Antibody Fv mutations against a Kerstersia periplasmic divalent cation tolerance protein

The target, the Kerstersia protein, has this sequence: MTTLPPDCELLLSTFPDLALAQAVADELVLGGFAACVQIGAPVHSTYSWEGKLEHATEYPLQAKLSQAQRAGAIATIQRHHPYAVPEIICLPISAGLPAYLEWITACSTPAPAGPQA

The starting Fv has these heavy (HC) and light (LC) variable domains: VH: EVQLQESGPSLVKPSQTLSLTCSVTGDSVTSSIWSWIRKFPGNKLEYMGYILSSGGTSYHPSLKSRISITRDTSKNQYYLQLNSVTTEDTATYYCARFLLEYWGQGTSVTVSS VL: DIVLTQSPATLSVTPGDSVSLSCRASQSVDFSLHWYQQKSHESPRLLIKYASQLVSGIPSRFSGSGSGTDFTLSINSVETEDFGMYFCQQLDSSGYTFGGGTKLEIK

Here is the predicted structure of the unmutated complex.
Amino acid sequence: MTTLPPDCELLLSTFPDLALAQAVADELVLGGFAACVQIGAPVHSTYSWEGKLEHATEYPLQAKLSQAQRAGAIATIQRHHPYAVPEIICLPISAGLPAYLEWITACSTPAPAGPQA
Amino acid sequence: EVQLQESGPSLVKPSQTLSLTCSVTGDSVTSSIWSWIRKFPGNKLEYMGYILSSGGTSYHPSLKSRISITRDTSKNQYYLQLNSVTTEDTATYYCARFLLEYWGQGTSVTVSS
Amino acid sequence: DIVLTQSPATLSVTPGDSVSLSCRASQSVDFSLHWYQQKSHESPRLLIKYASQLVSGIPSRFSGSGSGTDFTLSINSVETEDFGMYFCQQLDSSGYTFGGGTKLEIK
């Protein structure tokens, strides 16, 4: 029995524009940082910033990626994000369908992926 | 500070290819997403397409069969190619960063015999 | 596609007047609505992002309001350098959509 957790992670972020979220999703996949990116329906965010209660409509973004690509994925999102301190957090994937986890790893590497791999 | 400057011909004949260059300083063409926008006579602005930092492209559906956006990372430039132009392509062409926070000065292009 | 309709097409004012420019979207864009100024022979300049956020370096006499489908750019006490074209813009999955513009001109 393998006791090692997978090296796959779920990255969570939010964006103020759907089209910006989509462009960043394309960046993450085409750049080889993420296997799959999903953009959800808008959420209403409430938070405190610089002493003020703020409200915003944001699009949640979820990316499946390997641990090796985490730093590059964070840098990619941060580079394109309009906020000074954007929400970018990573959660380890503790388990999953083995073939799906293998696919995440294959797609989240610098080597070619998809039908040619 | 990010600066963009368009260059290219001011006159192109119908059926030819329009080719424009955007020179970028203060940022890298591989670090951001870069767009082409045009303004027709009568002040109508139209999005044309963009190129991702990864090199992928997205084009307005009405232009998809005629447009190509490319880049040269060694020169820190990106390019617009619009094939088979007509007089309806007469416009001022702008390069801009994706969120349209930085624009070039614009270059006027006339398509005429 | 989302259509942005600006009104009025032309607004003639005297410096010192306060004005409001309208932008209406054909369907909700929530707060994803941005305002630009373009003076003669210049490129567009971003004034207001996300409906109401004043861009750094833009005078405080500019403000934006609205959400969903109805948006307003307000200029409190117009100055001579404010005359020119004003565009609204939103960004959707098919790219940028621009309004037709409002020309702010001296009376």
């Amino acid at each position: 029995m393998t006791t090692l957790p997978p090296d796959c992670e779920l990255l969570l972020s939010t964006f103020p524009d759907l089209a910006l979220a989509q462009a960043v999703a394309d960046e993450l996949v085409l750049g080889g940082f993420a296997a799959c990116v999903q953009i959800g329906a808008p959420v209403h965010s409430t938070y405190s910033w610089e002493g003020k209660l703020e409200h915003a409509t944001e699009y949640p973004l979820q990316a499946k990626l390997s641990q090796a690509q985490r730093a590059g994925a964070i840098a990619t999102i941060q580079r394109h994000h309009p906020y000074a301190v954007p929400e970018i957090i990573c959660l380890p994937i503790s388990a999953g369908l083995p073939a799906y986890l293998e696919w995440i790893t294959a797609c989240s590497t610098p080597a070619p992926a998809g039908p040619q791999a | 500070e990010v600066q963009l400057q368009e260059s290219g011909p001011s006159l192109v004949k119908p059926s030819q290819t329009l080719s424009l260059t955007c020179s970028v300083t203060g940022d890298s063409v591989t670090s951001s997403i870069w767009s082409w926008i045009r303004k027709f006579p009568g002040n109508k602005l139209e999005y044309m397409g963009y190129i991702l930092s990864s090199g992928g492209t997205s084009y307005h559906p009405s232009l998809k069969s005629r447009i190509s956006i490319t880049r040269d990372t060694s020169k820190n430039q990106y390019y617009l190619q619009l094939n088979s132009v007509t007089t309806e392509d007469t416009a001022t062409y702008y390069c801009a960063r994706f969120l349209l926070e930085y624009w070039g000065q614009g270059t006027s292009v006339t398509v005429s015999s | 596609d989302i259509v942005l309709t600006q009104s009025p097409a032309t607004l003639s004012v005297t410096p010192g007047d306060s004005v409001s420019l309208s932008c209406r979207a054909s369907q909700s864009v929530d707060f994803s609505l941005h305002w630009y100024q373009q003076k003669s022979h210049e490129s567009p300049r971003l004034l207001i992002k996300y409906a109401s956020q004043l861009v750094s370096g833009i005078p405080s006499r500019f403000s934006g309001s609205g959400s969903g489908t109805d948006f307003t750019l307000s200029i409190n006490s117009v100055e001579t350098e404010d005359f020119g074209m004003y565009f609204c813009q939103q960004l959707d999955s098919s790219g940028y959509t621009f309004g037709g513009g409002t020309k702010l001109e001296i009376k």

The site centers on the target helix running through A19, A23, E27 and L30, flanked by R79 and H80, the loop at P16 and D17, and the strand around T57. HC sits over A23 and E27, while LC covers D17, A19 and the strand. Numbering is sequential along each chain, rather than by an antibody scheme.

All structures and outcomes here come from computation, and no affinity has been measured. Each mutant is compared with the parent sequence, the best design up to that point.

After HC S54→V, the binder shows a predicted gain in affinity over the parent sequence. In CDR-H2, the serine hydrogen-bonds to target E27 and touches L30. Valine gives up the side-chain bond, keeps the backbone one, and rests against target E27, L30 and G31. Covering this largely nonpolar patch is probably worth more than the hydroxyl. The mutation is kept.

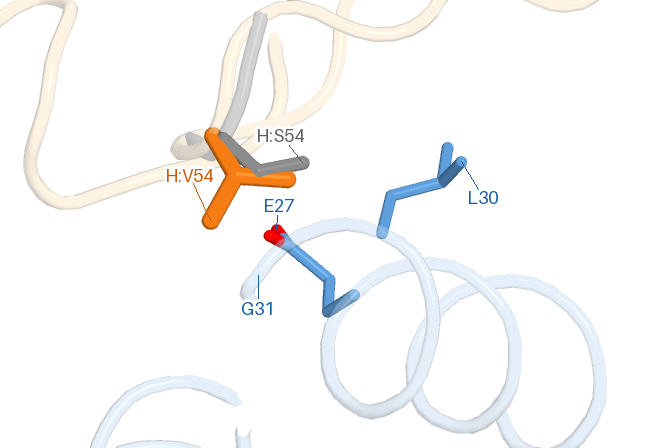
HC S54→V beside target E27, L30 and G31, with the old side chain gray, the new one orange and target residues blue. These views use one predicted model apiece and draw its polar contacts as dashes; a bond that most other predictions lack is treated as absent in the text.

With HC L52→F, the binder appears in the model to bind much less tightly. The leucine lies across target A23, D26 and E27. Phenylalanine also reaches L30, but HC V54 loses its hold on target E27, and HC Y50 leaves target A23. The ring seems to displace its neighbors. Leucine stays.

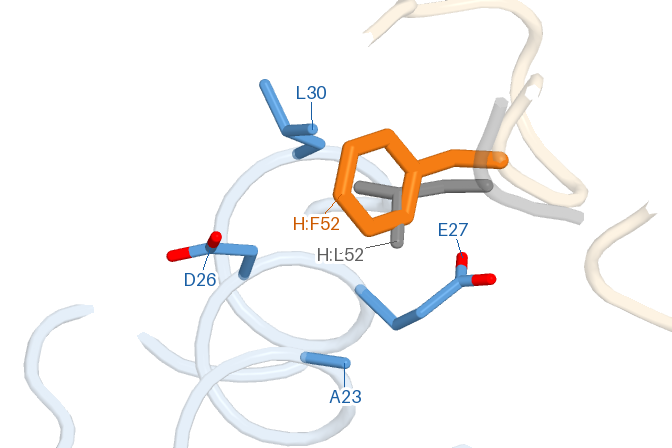
HC L52→F with target A23, D26, E27 and L30.

As for LC D30→G + S94→V, the binder is predicted to end up binding better. In CDR-L1, the aspartate leans on target T57, which glycine only grazes. Position 94, in CDR-L3, has no consistent contact before or after. The contacts do not explain the gain, and both mutations carry forward.

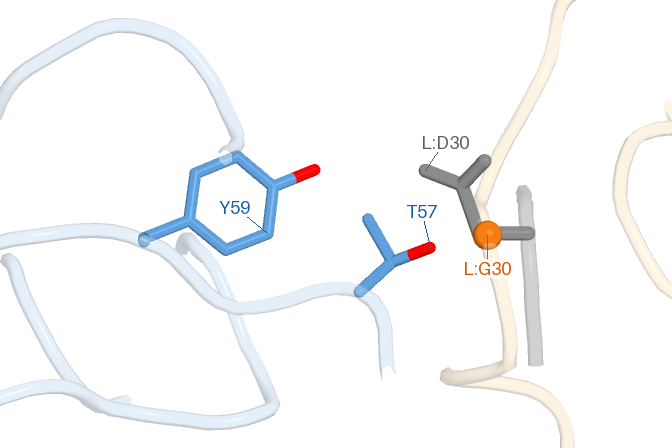
LC D30→G with target T57 and Y59.

For LC F31→Q, the computed call is improved binding relative to the parent sequence. Phenylalanine touches only target A56. Glutamine keeps that contact, extends to target T57 and hydrogen-bonds to its backbone. An amide can pair with exposed strand backbone as a phenyl ring cannot, which likely explains the gain. It is kept.

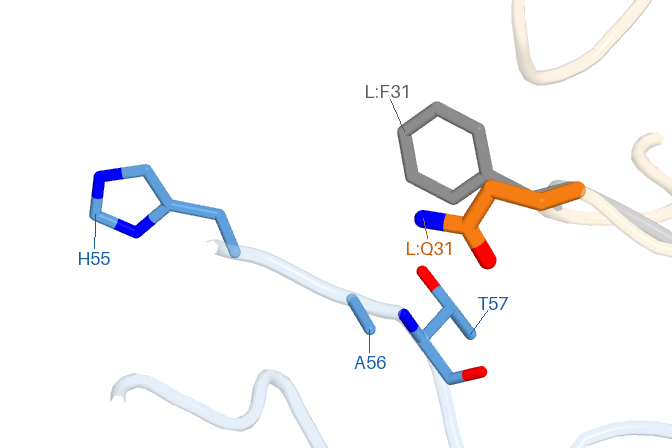
LC F31→Q with target H55, A56 and T57.

Predicted binding under HC S31→Q + LC D92→A + LC Y96→I is improved. HC position 31, in CDR-H1, only skims target R79 and H80 either way. In CDR-L3, alanine gives up the aspartate's hydrogen bonds to target Y59 and the L18 backbone, while isoleucine meets target A19, where tyrosine had no stable contact. HC L99 comes off target L20. The new nonpolar contact may help, as may removing a charge that is costly to bury, but the effects cannot be separated. All three join the parent sequence.

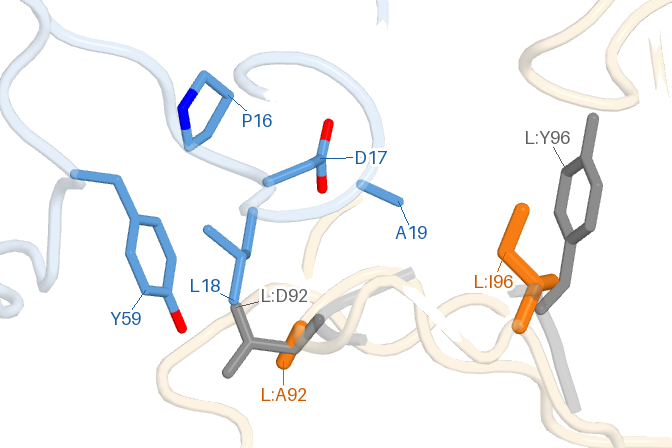
LC D92→A and Y96→I with target P16, D17, L18, A19 and Y59.

The modelled affinity of HC S32→T + L52→N is far lower than that of the parent sequence. The Fv adopts a different pose. Threonine bonds to target E27 and touches R79, whereas serine only brushed H80. Asparagine leaves leucine's place on the helix for target F33 and the G31 backbone. Losing the nonpolar anchor is a plausible cause, though neither mutation is tested alone. Both are dropped.

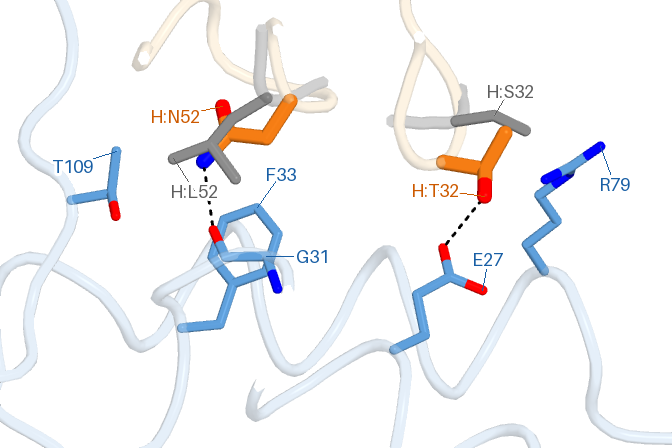
HC L52→N and S32→T with target E27, G31, F33, R79 and T109, the old binder overlaid on the new pose.

After HC F98→N + LC L91→I + LC A92→V, the binder shows a large predicted loss in affinity. In CDR-H3, phenylalanine covers target A19, L20 and A23, while asparagine makes no lasting contact. LC I91 still touches target D17 but loses leucine's contact with A19 and its backbone bonds to L18 and A19. LC V92, like alanine, hardly engages. LC Q31 and S32 also lose their bonds to target T57 and D17. New contacts from HC L99 and LC S32 apparently cannot offset so much disruption, and the set is discarded.

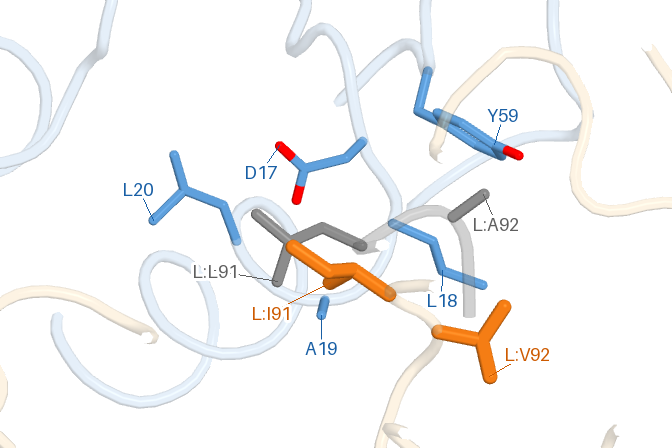
LC L91→I and A92→V with target D17, L18, A19, L20 and Y59.

With HC S53→Y + LC H34→R, the binder appears in the model to bind far less tightly. Tyrosine trades serine's side-chain bond to target E27 for one to R79, and lies against E27, R79 and H80. Arginine loses even histidine's faint contact with target D17, despite its complementary charge. LC Y50 also lets go of target D17 and P82. Either larger residue could be disturbing the fit, and neither is kept.

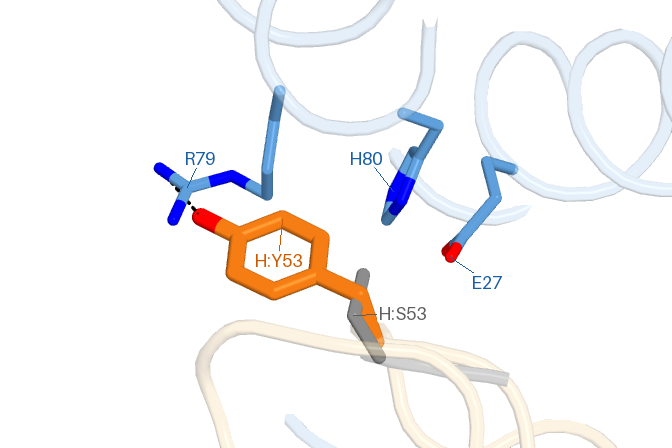
HC S53→Y with target E27, R79 and H80.

As for HC S32→K, the binder is expected to bind about as well as before. Serine brushes target H80, and lysine only skims R79 and H80, although HC Q31 gains a backbone bond to target R79. The position seems peripheral, and serine stays.

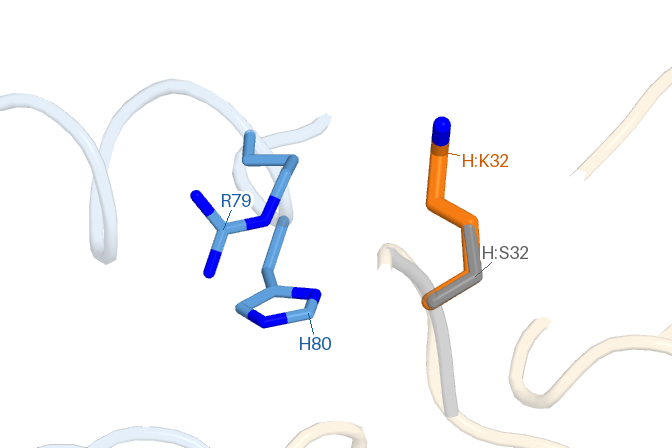
HC S32→K with target R79 and H80.

For HC G56→A, the computed call is essentially unchanged binding. Both residues only graze target L30 from CDR-H2, so the methyl group probably has little to cover. A few contacts appear elsewhere without clear benefit. Glycine stays.

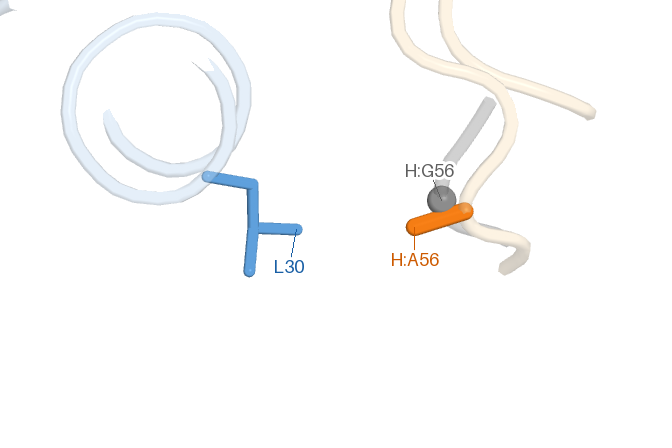
HC G56→A with target L30.

Predicted binding under HC L52→Y is impaired. Tyrosine keeps leucine's contacts, reaches target L30 and hydrogen-bonds to D26. As with phenylalanine, however, HC V54 no longer rests on target E27. The new bond may explain why this loss is milder, but both rings seem too bulky here. Leucine is retained.

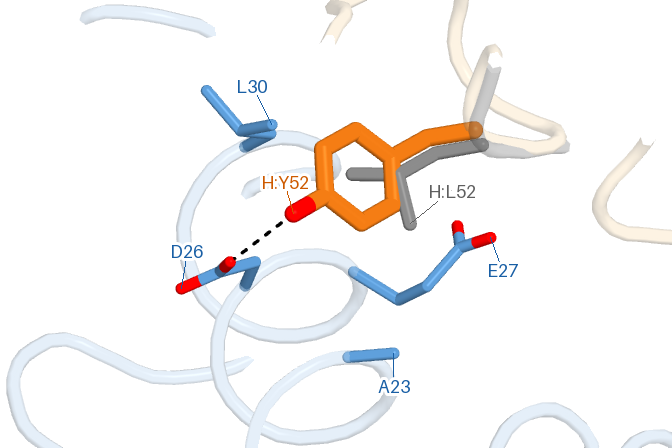
HC L52→Y with target A23, D26, E27 and L30.

The modelled affinity of LC A92→L is lower than that of the parent sequence. Where alanine hardly touches the target, leucine meets Y59 and forms backbone bonds to L18 and A19. Meanwhile LC L91 loses its bond to target L18, and HC F98 loses target A19. The larger residue seems to shift the loop at its neighbors' expense. Alanine stays.

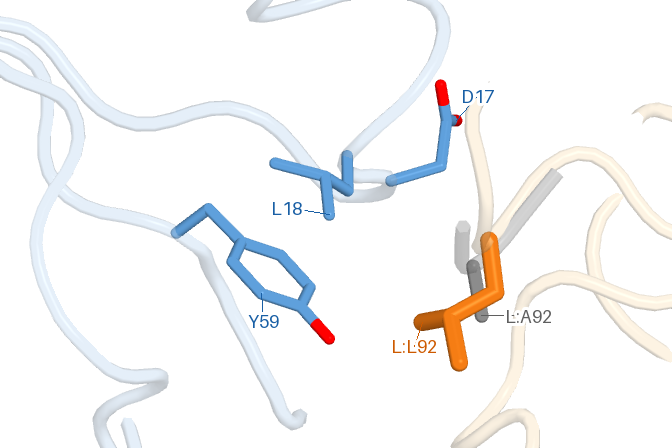
LC A92→L with target D17, L18 and Y59.

After HC Q31→S + HC V54→S + LC V94→S, which restores three starting serines, the binder shows a predicted loss in affinity. HC S31 gains a backbone bond to target R79. HC S54 recovers its side-chain bond to target E27 but covers less of the patch. LC S94 loses the contact with target Q22 that valine makes in the parent sequence. This agrees with the earlier gain from HC V54 alone, although the other two contributions remain unresolved. The reversions are dropped.

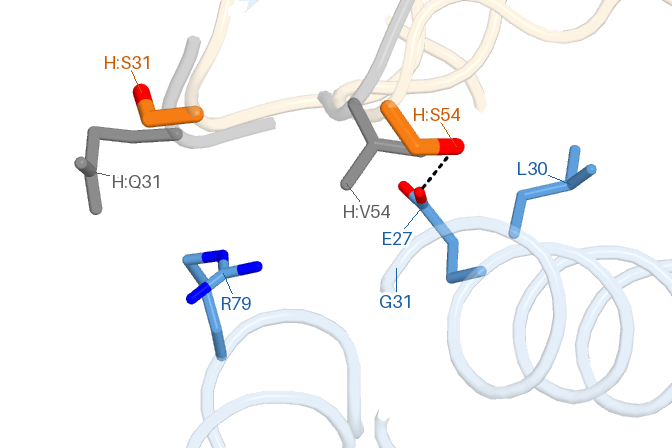
HC V54→S and Q31→S with target E27, L30, G31 and R79.

With HC Y50→F, the binder appears in the model to bind about as tightly. Both rings sit against target A23, suggesting that the hydroxyl adds little at this CDR-H2 position. Tyrosine stays.

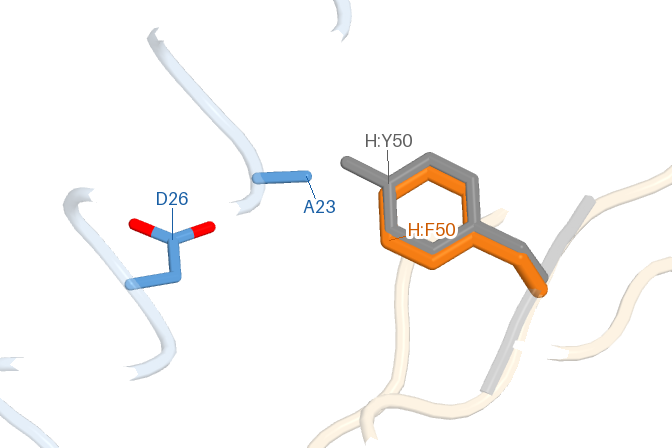
HC Y50→F with target A23 and D26.

As for LC Y50→M + L91→Y, the binder is predicted to end up binding much worse. In CDR-L2, tyrosine lies against target P16, D17 and P82 and hydrogen-bonds to D17. Methionine keeps only P16. LC Y91 preserves leucine's contacts and backbone bonds, so the visible losses point toward position 50, though the added bulk at 91 may also matter. Neither is kept.

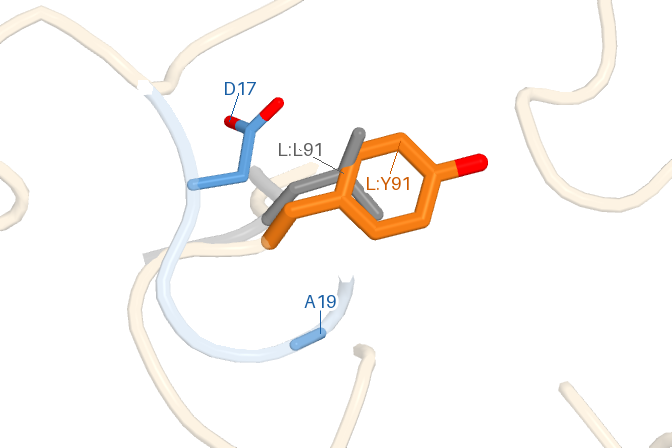
LC L91→Y with target D17 and A19.

The best design carries HC S31→Q + S54→V and LC D30→G + F31→Q + D92→A + S94→V + Y96→I. It is predicted to bind far better than the starting Fv, with a confidently modelled interface.

Its sequences are: VH: EVQLQESGPSLVKPSQTLSLTCSVTGDSVTQSIWSWIRKFPGNKLEYMGYILSVGGTSYHPSLKSRISITRDTSKNQYYLQLNSVTTEDTATYYCARFLLEYWGQGTSVTVSS VL: DIVLTQSPATLSVTPGDSVSLSCRASQSVGQSLHWYQQKSHESPRLLIKYASQLVSGIPSRFSGSGSGTDFTLSINSVETEDFGMYFCQQLASVGITFGGGTKLEIK

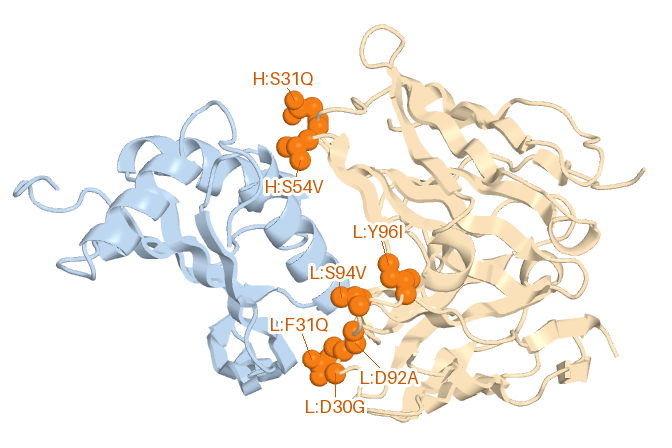
The final complex, with the target pale blue, the binder pale orange and side chains that differ from the start as orange spheres.

The predictions favor closely fitted nonpolar side chains along the target helix. These are leucine at HC 52, valine at HC 54 and either tyrosine or phenylalanine at HC 50. HC I33 adds cover over target E27 and H80, while HC F98, LC L91 and LC I96 surround target A19. Polar groups are favored where they have a definite partner: LC Q31 with the target T57 backbone, HC S53 with target E27, and LC S32 and Y50 with target D17. The evidence is firmest at HC 50, 52 and 54 and LC 31 and 92, where mutations are tested singly.

The predictions disfavor aromatic rings at HC 52 and leucine in place of the small alanine at LC 92. They also disfavor combinations that uncover target A19 or strip the bonds to D17. HC 32 and 56 tolerate the single mutations tried but offer no gain. Across this site, an added contact tends not to pay when it dislodges a neighbor.